The target is muconolactone delta-isomerase from Pseudonocardiaceae.

Target sequence: MSHHDITSRVPCRSTILGVTVNYLVKATPTGELSTLSAEERDELMAREREVATALIGSGTIAWLWRLPDSGTSVGIWNAESPEALDASLRTLPIFRYHSIEITALAAHPAFPTSLRATAGAA

Starting minibinder sequence: ESKLQKLLKKIRKELAKLFGKGNIAAFYPGKKFLVVIFLTKEEEYYLYILKNGKAKIVPMKDAVEAHKKAMKIAKEFAKEEQ

Folding the sequences together gives this model.
């Protein structure tokens, strides 16, 4: 099967987890987002998909979910510091249309170190 | 502190000296390469492309171009390491 898992060929995800802090990031749309026209929103979202795809591919975004009823996103982001995380977030075209809540996470002693490294490698 | 962590701090400091305050927005590490996206406080984008000990700095137009180019370069370098 040469159908490819392109993200698995980018070498960075497990390595990035070894040198970064995990952050829980909650991004809630502001009212300003709802004032965009359908055309403006479509263009914005197309650019957003390009940047988000790359951030996922690099491992900067490890996980990303949406709350089912609100448009709020919740994700696990990887950055060296809060300042680096801010730089990553600001590359997203939708950043200015969201209220951002960040919580730094630390390793939990109940979660085995071998699983943390291996999970990043998958 | 890992070898990669020390390298990233050095690169961030060097780029900040050249282009002003900023930080690393993304990076793509490989066995023999590292591609970094640096974003300044003035919203300028730079790629720092390190391969086999040689560095190249390329200004980028915006976030979309920076991310697409960095990922493309990293994928190409990763294939060469296969």
């Amino acid at each position: 099967m040469s159908h490819h898992d392109i993200t698995s060929r980018v070498p960075c995800r497990s390595t990035i987890l070894g040198v970064t802090v995990n952050y829980l990031v909650k991004a809630t749309p502001t009212g300003e987002l709802s004032t965009l026209s359908a055309e403006e929103r479509d263009e914005l979202m197309a650019r957003e998909r390009e940047v988000a795809t790359a951030l996922i591919g690099s491992g900067t975004i490890a996980w990303l979910w949406r709350l089912p009823d609100s448009g709020t996103s919740v994700g696990i982001w990887n950055a060296e510091s809060p300042e680096a995380l801010d730089a990553s977030l600001r590359t997203l075209p939708i950043f200015r249309y969201h209220s951002i809540e960040i919580t730094a996470l630390a390793a939990h002693p109940a979660f085995p170190t071998s699983l943390r490294a291996t999970a990043g490698a998958a | 502190e890992s070898k990669l962590q020390k390298l990233l701090k050095k690169i961030r400091k060097e780029l900040a000296k050249l282009f002003g305050k900023g930080n690393i927005a993304a990076f793509y590490p490989g066995k023999k390469f590292l591609v970094v996206i640096f974003l300044t406080k003035e919203e300028e984008y730079y790629l720092y492309i390190l391969k086999n000990g040689k560095a190249k700095i390329v200004p980028m137009k915006d976030a979309v171009e920076a991310h697409k180019k960095a990922m493309k370069i990293a994928k190409e370098f990763a294939k060469e390491e296969q």

Every structure and binding outcome here is a computed prediction, with no experimental measurement behind it.

## Mutant 1: M71->L

The binder bearing M71->L was predicted to engage the target far less tightly than the baseline, meaning the best design so far (here, the starting one). M71, in the binder's second helix, had rested against target A54, and the mutant could not be placed reliably on the target. Leucine is also hydrophobic, but it is shorter and branched, so this spot may need methionine's flexible reach.

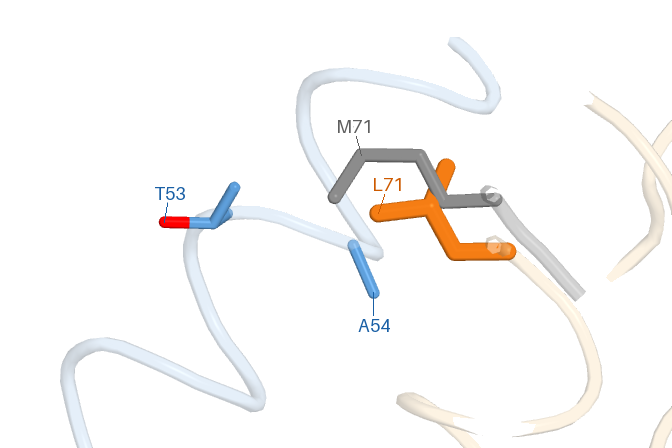
M71->L beside target T53 and A54, with the old side chain in gray, the new one in orange and target residues in blue. Dashes in these pictures mark polar contacts in a single prediction; the text follows the consensus of the predictions, so the two can differ.

## Mutant 2: A63->R

Given A63->R, the binder was expected to bind much worse than the baseline. A63, in the second helix, had sat against target T91. An alanine in direct contact often marks a place with little spare room, and a long, charged arginine probably could not fit. That remains an inference, since the mutant had no dependable bound structure.

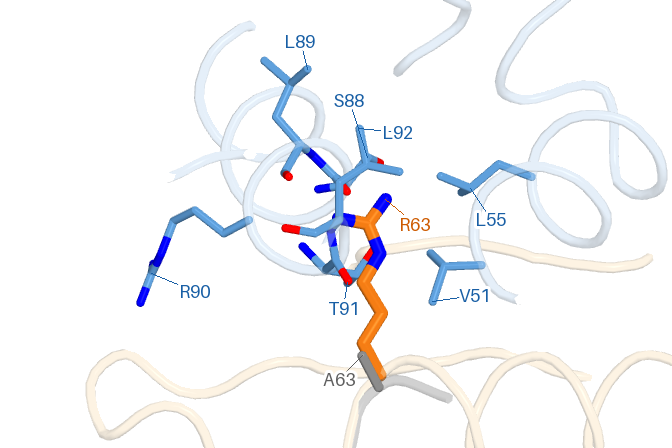
A63->R laid onto the earlier design's pose, with target V51, L55 and S88 through L92.

## Mutant 3: A25->Q/K68->T

A25->Q/K68->T produced far looser predicted binding than the baseline. A25, in the binder's first strand, had contacted target A87 and made a backbone hydrogen bond to S88, while K68, in the second helix, only grazed target E50. No convincing complex emerged. Glutamine may have crowded the close approach of the strand, but threonine is also a poor helix former, so neither change could be blamed alone.

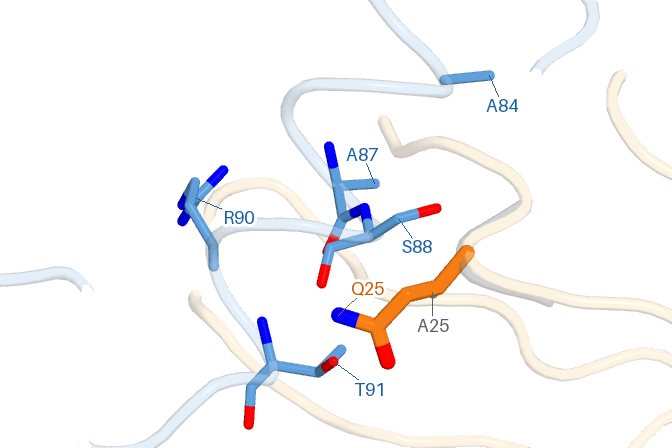
A25->Q laid onto the earlier design's pose, with target A84, A87, S88, R90 and T91.

## Mutant 4: K41->Y

The K41->Y mutant performed far worse than the baseline in the predictions. K41 lay in a binder loop and only brushed target R90. Replacing it with an aromatic ring removed a positive charge near another, which might seem harmless, yet the binding mode became uncertain. So slight an original contact did not explain so large a loss.

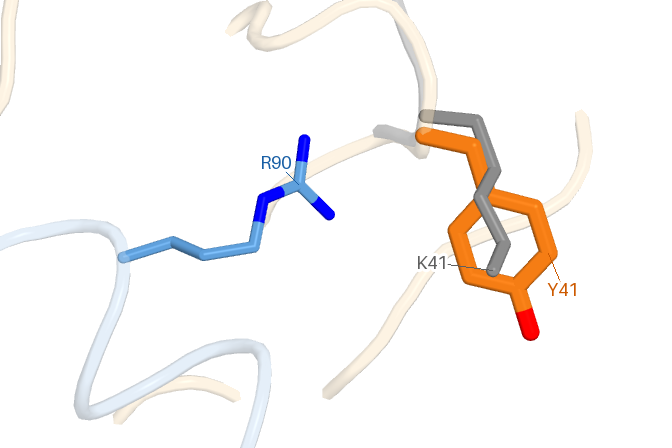
K41->Y laid onto the earlier design's pose, near target R90.

## Mutant 5: I24->L/V64->M

Introduced into the binder, I24->L/V64->M severely compromised the computed affinity. I24, in the first strand, had lightly touched target E80, A84, A87 and S88. V64, in the second helix, had leaned on target R47 and E50. Both changes preserved hydrophobicity but altered shape, and the mutant found no reliable position. Leucine may have suited the strand less well, or methionine may have been too long; the pair left this open.

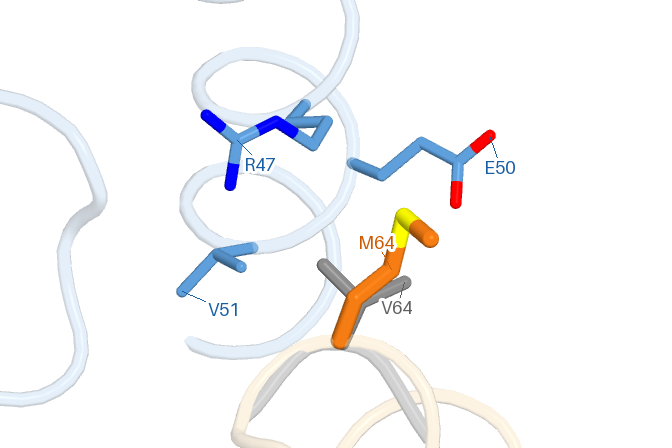
V64->M with target R47, E50 and V51.

## Mutant 6: P29->L/F33->L

The P29->L/F33->L mutant looked like a much worse binder than the baseline when modelled. P29, in the first strand, had contacted target T15, and F33, in the second, had contacted target P11. Proline restrains the backbone, and aromatic rings often stack well on prolines. Leucine supplies neither property, so either loss could explain why no trustworthy complex formed.

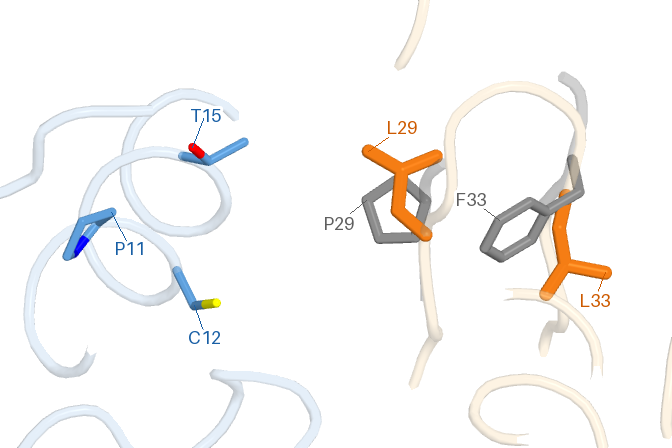
P29->L/F33->L with target P11, C12 and T15.

## Mutant 7: E44->D

The binder bearing E44->D was predicted to engage the target more tightly than the baseline. Position 44, in the third strand, made no lasting target contact as either residue, and the change shortened the side chain while keeping its charge. The neighboring binder residue E43 actually lost its salt bridge to target R90, which suggested that this bridge was dispensable. The contacts did not account for the gain. E44->D was carried forward into the new baseline.

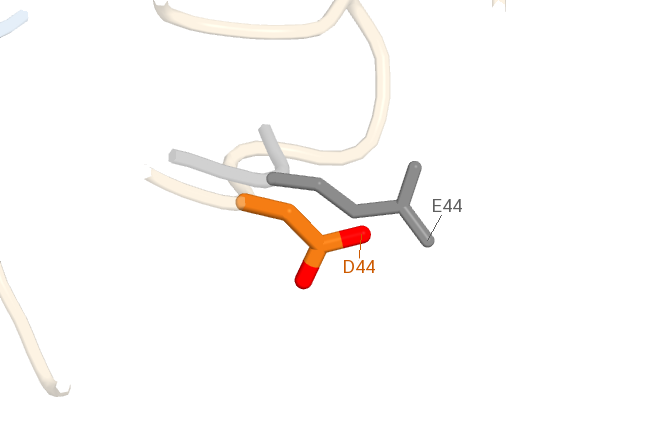
E44->D, with no target residue close enough to be drawn.

## Mutant 8: L4->K

With L4->K, the binder was expected to bind far worse than the baseline. L4, in the first helix, had made a hydrophobic contact with target V19, and the mutant could not be docked with any certainty. Lysine probably matched the nonpolar valine poorly, because it lacks leucine's branched shape and ends in a charge that prefers water.

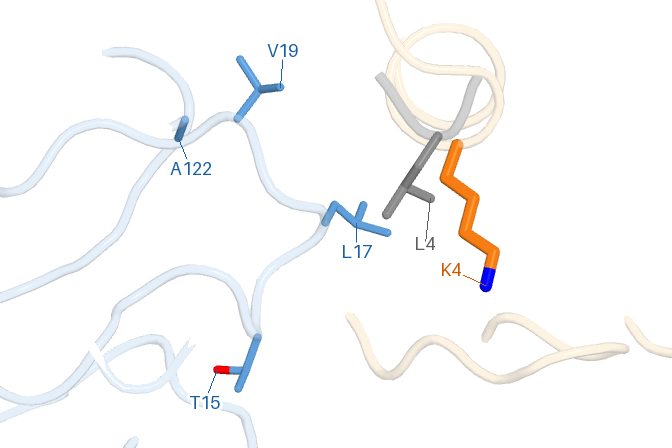
L4->K with target T15, L17, V19 and A122.

## Mutant 9: I24->T

I24->T produced looser predicted binding than the baseline. In the binder's first strand, threonine kept the same glancing contacts with target E80, A84, A87 and S88, so the contacts offered no explanation. It branches close to the backbone like isoleucine, but is smaller and polar. Together with the earlier mutant containing leucine here, this hinted that isoleucine's particular bulk and shape help support the strand.

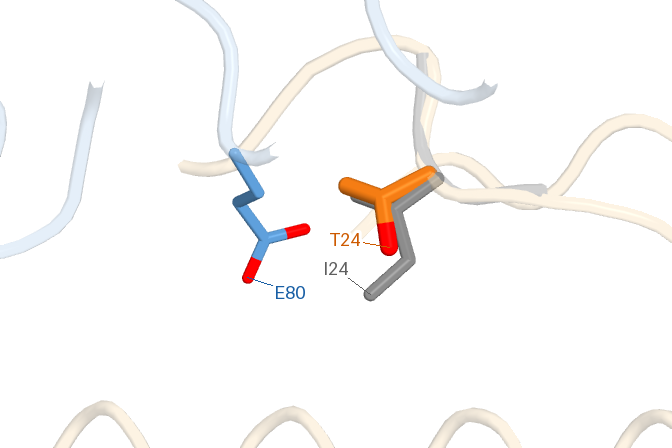
I24->T near target E80.

## Mutant 10: Y28->V

Against the target, the Y28->V mutant was computed to perform much worse than the baseline. Y28, in the first strand, had lain against target V10 and S58 and hydrogen-bonded to the backbone of A54. Valine has neither the ring to span that surface nor the hydroxyl to make that bond. Losing both plausibly explained why the mutant had no well-defined place on the target.

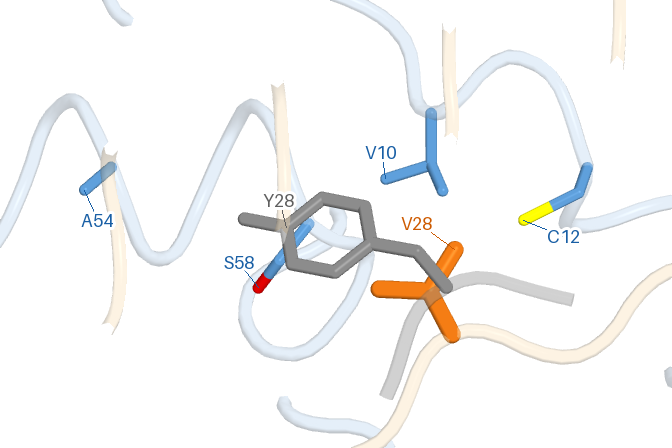
Y28->V with target V10, C12, A54 and S58.

## Mutant 11: K32->P

K32->P compromised the predicted affinity relative to the baseline. Position 32, in a binder loop, had no persistent target contact before or after. Elsewhere, binder H67 stopped packing against target T91. Proline may have constrained the loop and shifted the binder's seating, although the link between that distant contact and the outcome was uncertain.

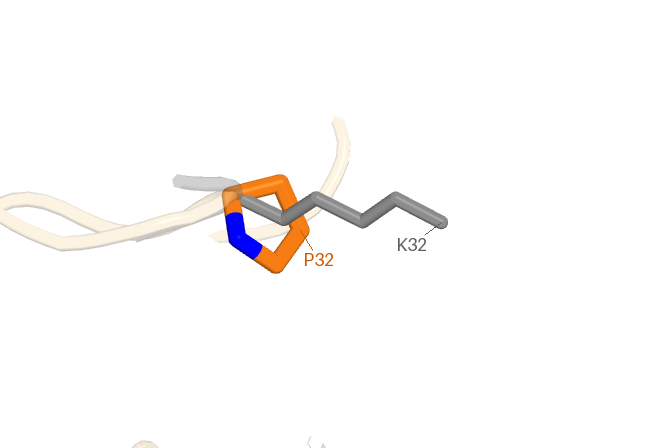
K32->P, with no target residue near enough to show.

## Mutant 12: L4->M

In the models, the L4->M mutant looked like a worse binder than the baseline. Methionine preserved the contact between the binder's first helix and target V19, and the penalty was milder than with lysine. The two results suggested that nonpolar character mattered at position 4, and that compact, branched leucine fitted better than a long, flexible chain.

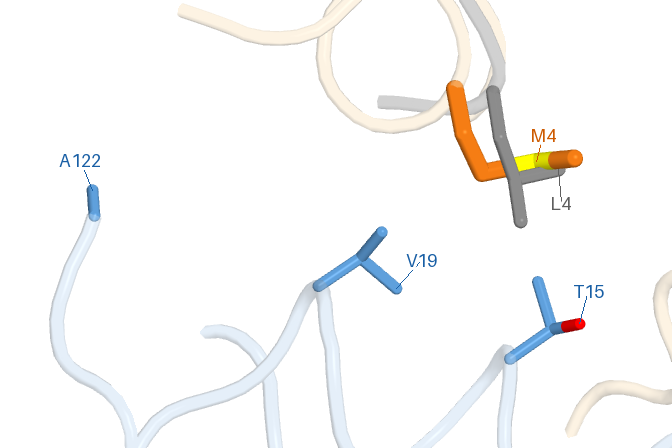
L4->M with target T15, V19 and A122.

## Mutant 13: Q5->V/A25->V

The binder bearing Q5->V/A25->V was predicted to engage the target far less tightly than the baseline. Q5, in the first helix, had touched target V19, while A25 held the first strand close to target A87 and S88. The resulting complex was too uncertain to interpret. Both mutants that enlarged A25 had now fared badly, consistent with a tight space, but each carried another change. Here, valine at position 5 could also have weakened the helix or fallen short of V19.

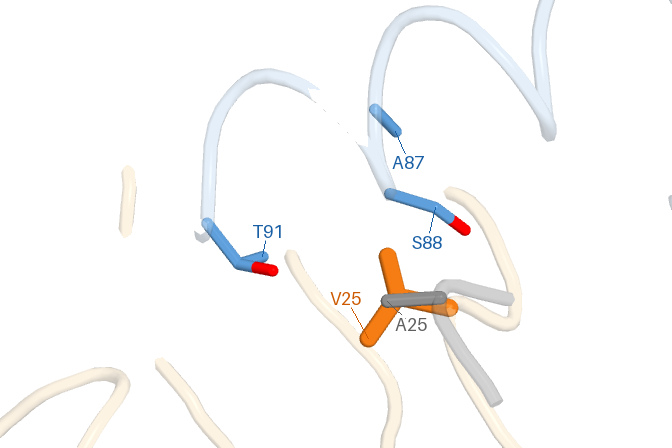
A25->V with target A87, S88 and T91.

## Mutant 14: M60->K

Given M60->K, the binder was expected to bind better than the baseline. Position 60 lay in a binder loop, and neither side chain kept up a contact with the target. Lysine may have suited the loop's surroundings or improved the overall charge balance, but no direct interaction explained the gain. M60->K joined E44->D in the baseline.

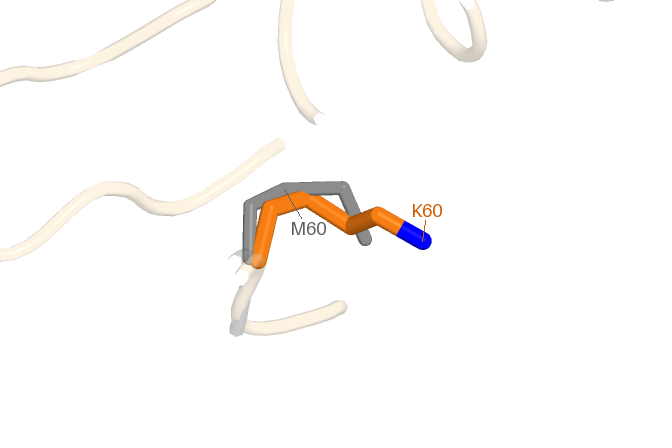
M60->K, with no target residue within drawing range.

## Mutant 15: F77->W

F77->W produced looser computed binding than the baseline. Neither ring at this position in the second helix made a sustained target contact. The larger tryptophan may have disturbed the binder's own packing, though the interface gave no evidence of the cause.

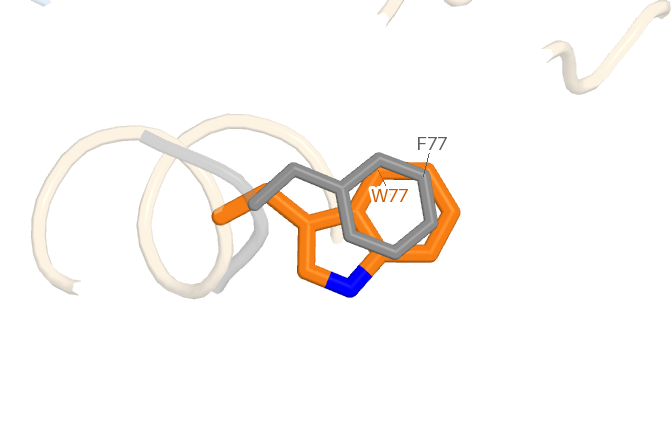
F77->W, with no target residue close enough to appear.

## Mutant 16: F27->Y

The F27->Y mutant performed far worse than the baseline in the predictions. F27, in the first strand, had nestled against target I16, V19 and T20, a largely nonpolar patch. Tyrosine adds only a hydroxyl, yet the mutant lost any dependable binding mode. The hydroxyl probably either lacked room or would have been buried without a good hydrogen-bonding partner.

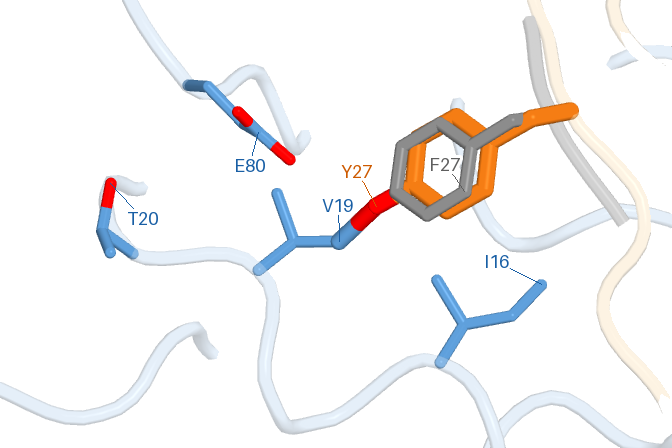
F27->Y with target I16, V19, T20 and E80.

## Mutant 17: Q5->R/E42->K

Introduced together, Q5->R/E42->K improved the predicted affinity over the baseline. In the binder's first helix, R5 retained the contact with target V19 and added a hydrogen bond to its backbone. Arginine suits such a site because its hydrocarbon stem can lie against valine while its tip donates to a carbonyl. Position 42, in a loop, had no stable target contact with either charge. The new bond was a plausible cause, but the changes were not tested separately. Both entered the baseline.

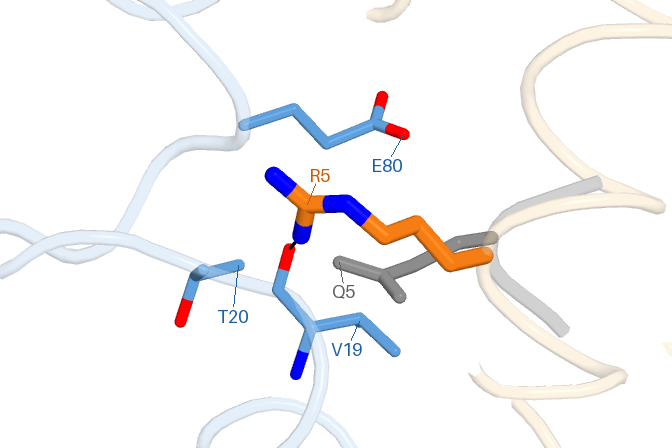
Q5->R with target V19, T20 and E80.

## Mutant 18: S2->P

When modelled, the S2->P mutant looked like neither a better nor a worse binder than the baseline. S2, in the loop at the binder's N-terminus, had only skimmed target V19, and proline let that contact lapse. It apparently contributed little, and the change was not kept.

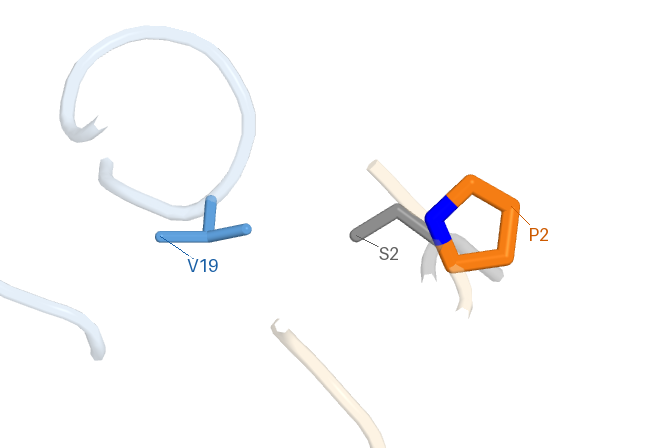
S2->P near target V19.

## The resulting design and the target's preferences

The best design carried Q5->R/E42->K/E44->D/M60->K. It was predicted to bind far better than the starting binder, with a confidently modelled interface.

Final sequence: ESKLRKLLKKIRKELAKLFGKGNIAAFYPGKKFLVVIFLTKKEDYYLYILKNGKAKIVPKKDAVEAHKKAMKIAKEFAKEEQ

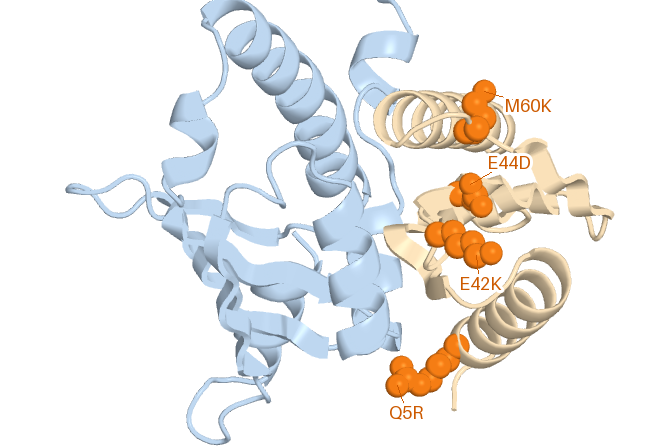
The whole final complex, with the target in pale blue, the binder in pale orange and side chains that differ from the start as orange spheres.

The predictions favored a closely fitted, largely nonpolar interface supported by hydrogen bonds. Around target I16, V19 and T20, they preferred leucine at binder position 4 and phenylalanine at 27. Arginine at 5 reached the V19 backbone, although its benefit was seen only alongside K42. Tyrosine at 28 bridged target V10, C12 and S58 and bonded to the A54 backbone, while binder P29 met target C12, T15 and I16.

Against the target's helices, the favored design kept small alanines at binder positions 25 and 63, facing A87 and T91. The evidence for small size was direct at 63 and came only from paired changes at 25. Binder V64 lay against target R47 and E50, and methionine was preferred to leucine at 71, beside A54. Binder H67 contacted target V51, A54 and L55 and hydrogen-bonded to T91, but was never varied. Also untested were binder L8, N23, L39 and Y45, which touched the target's E80 to T91 stretch, and K75 and A78, which met its S8 to P11 loop.

The predictions argued against charge or extra polarity at binder positions 4 and 27, bulk at the contacting alanines, and a smaller residue at 28. Even conservative swaps at the interface were costly, and the weakly contacting I24 and K41 were best left alone. Away from the contacts, the models favored D44 and K60 but disfavored P32 and W77, so such positions deserved testing even when the interface could not explain their effects.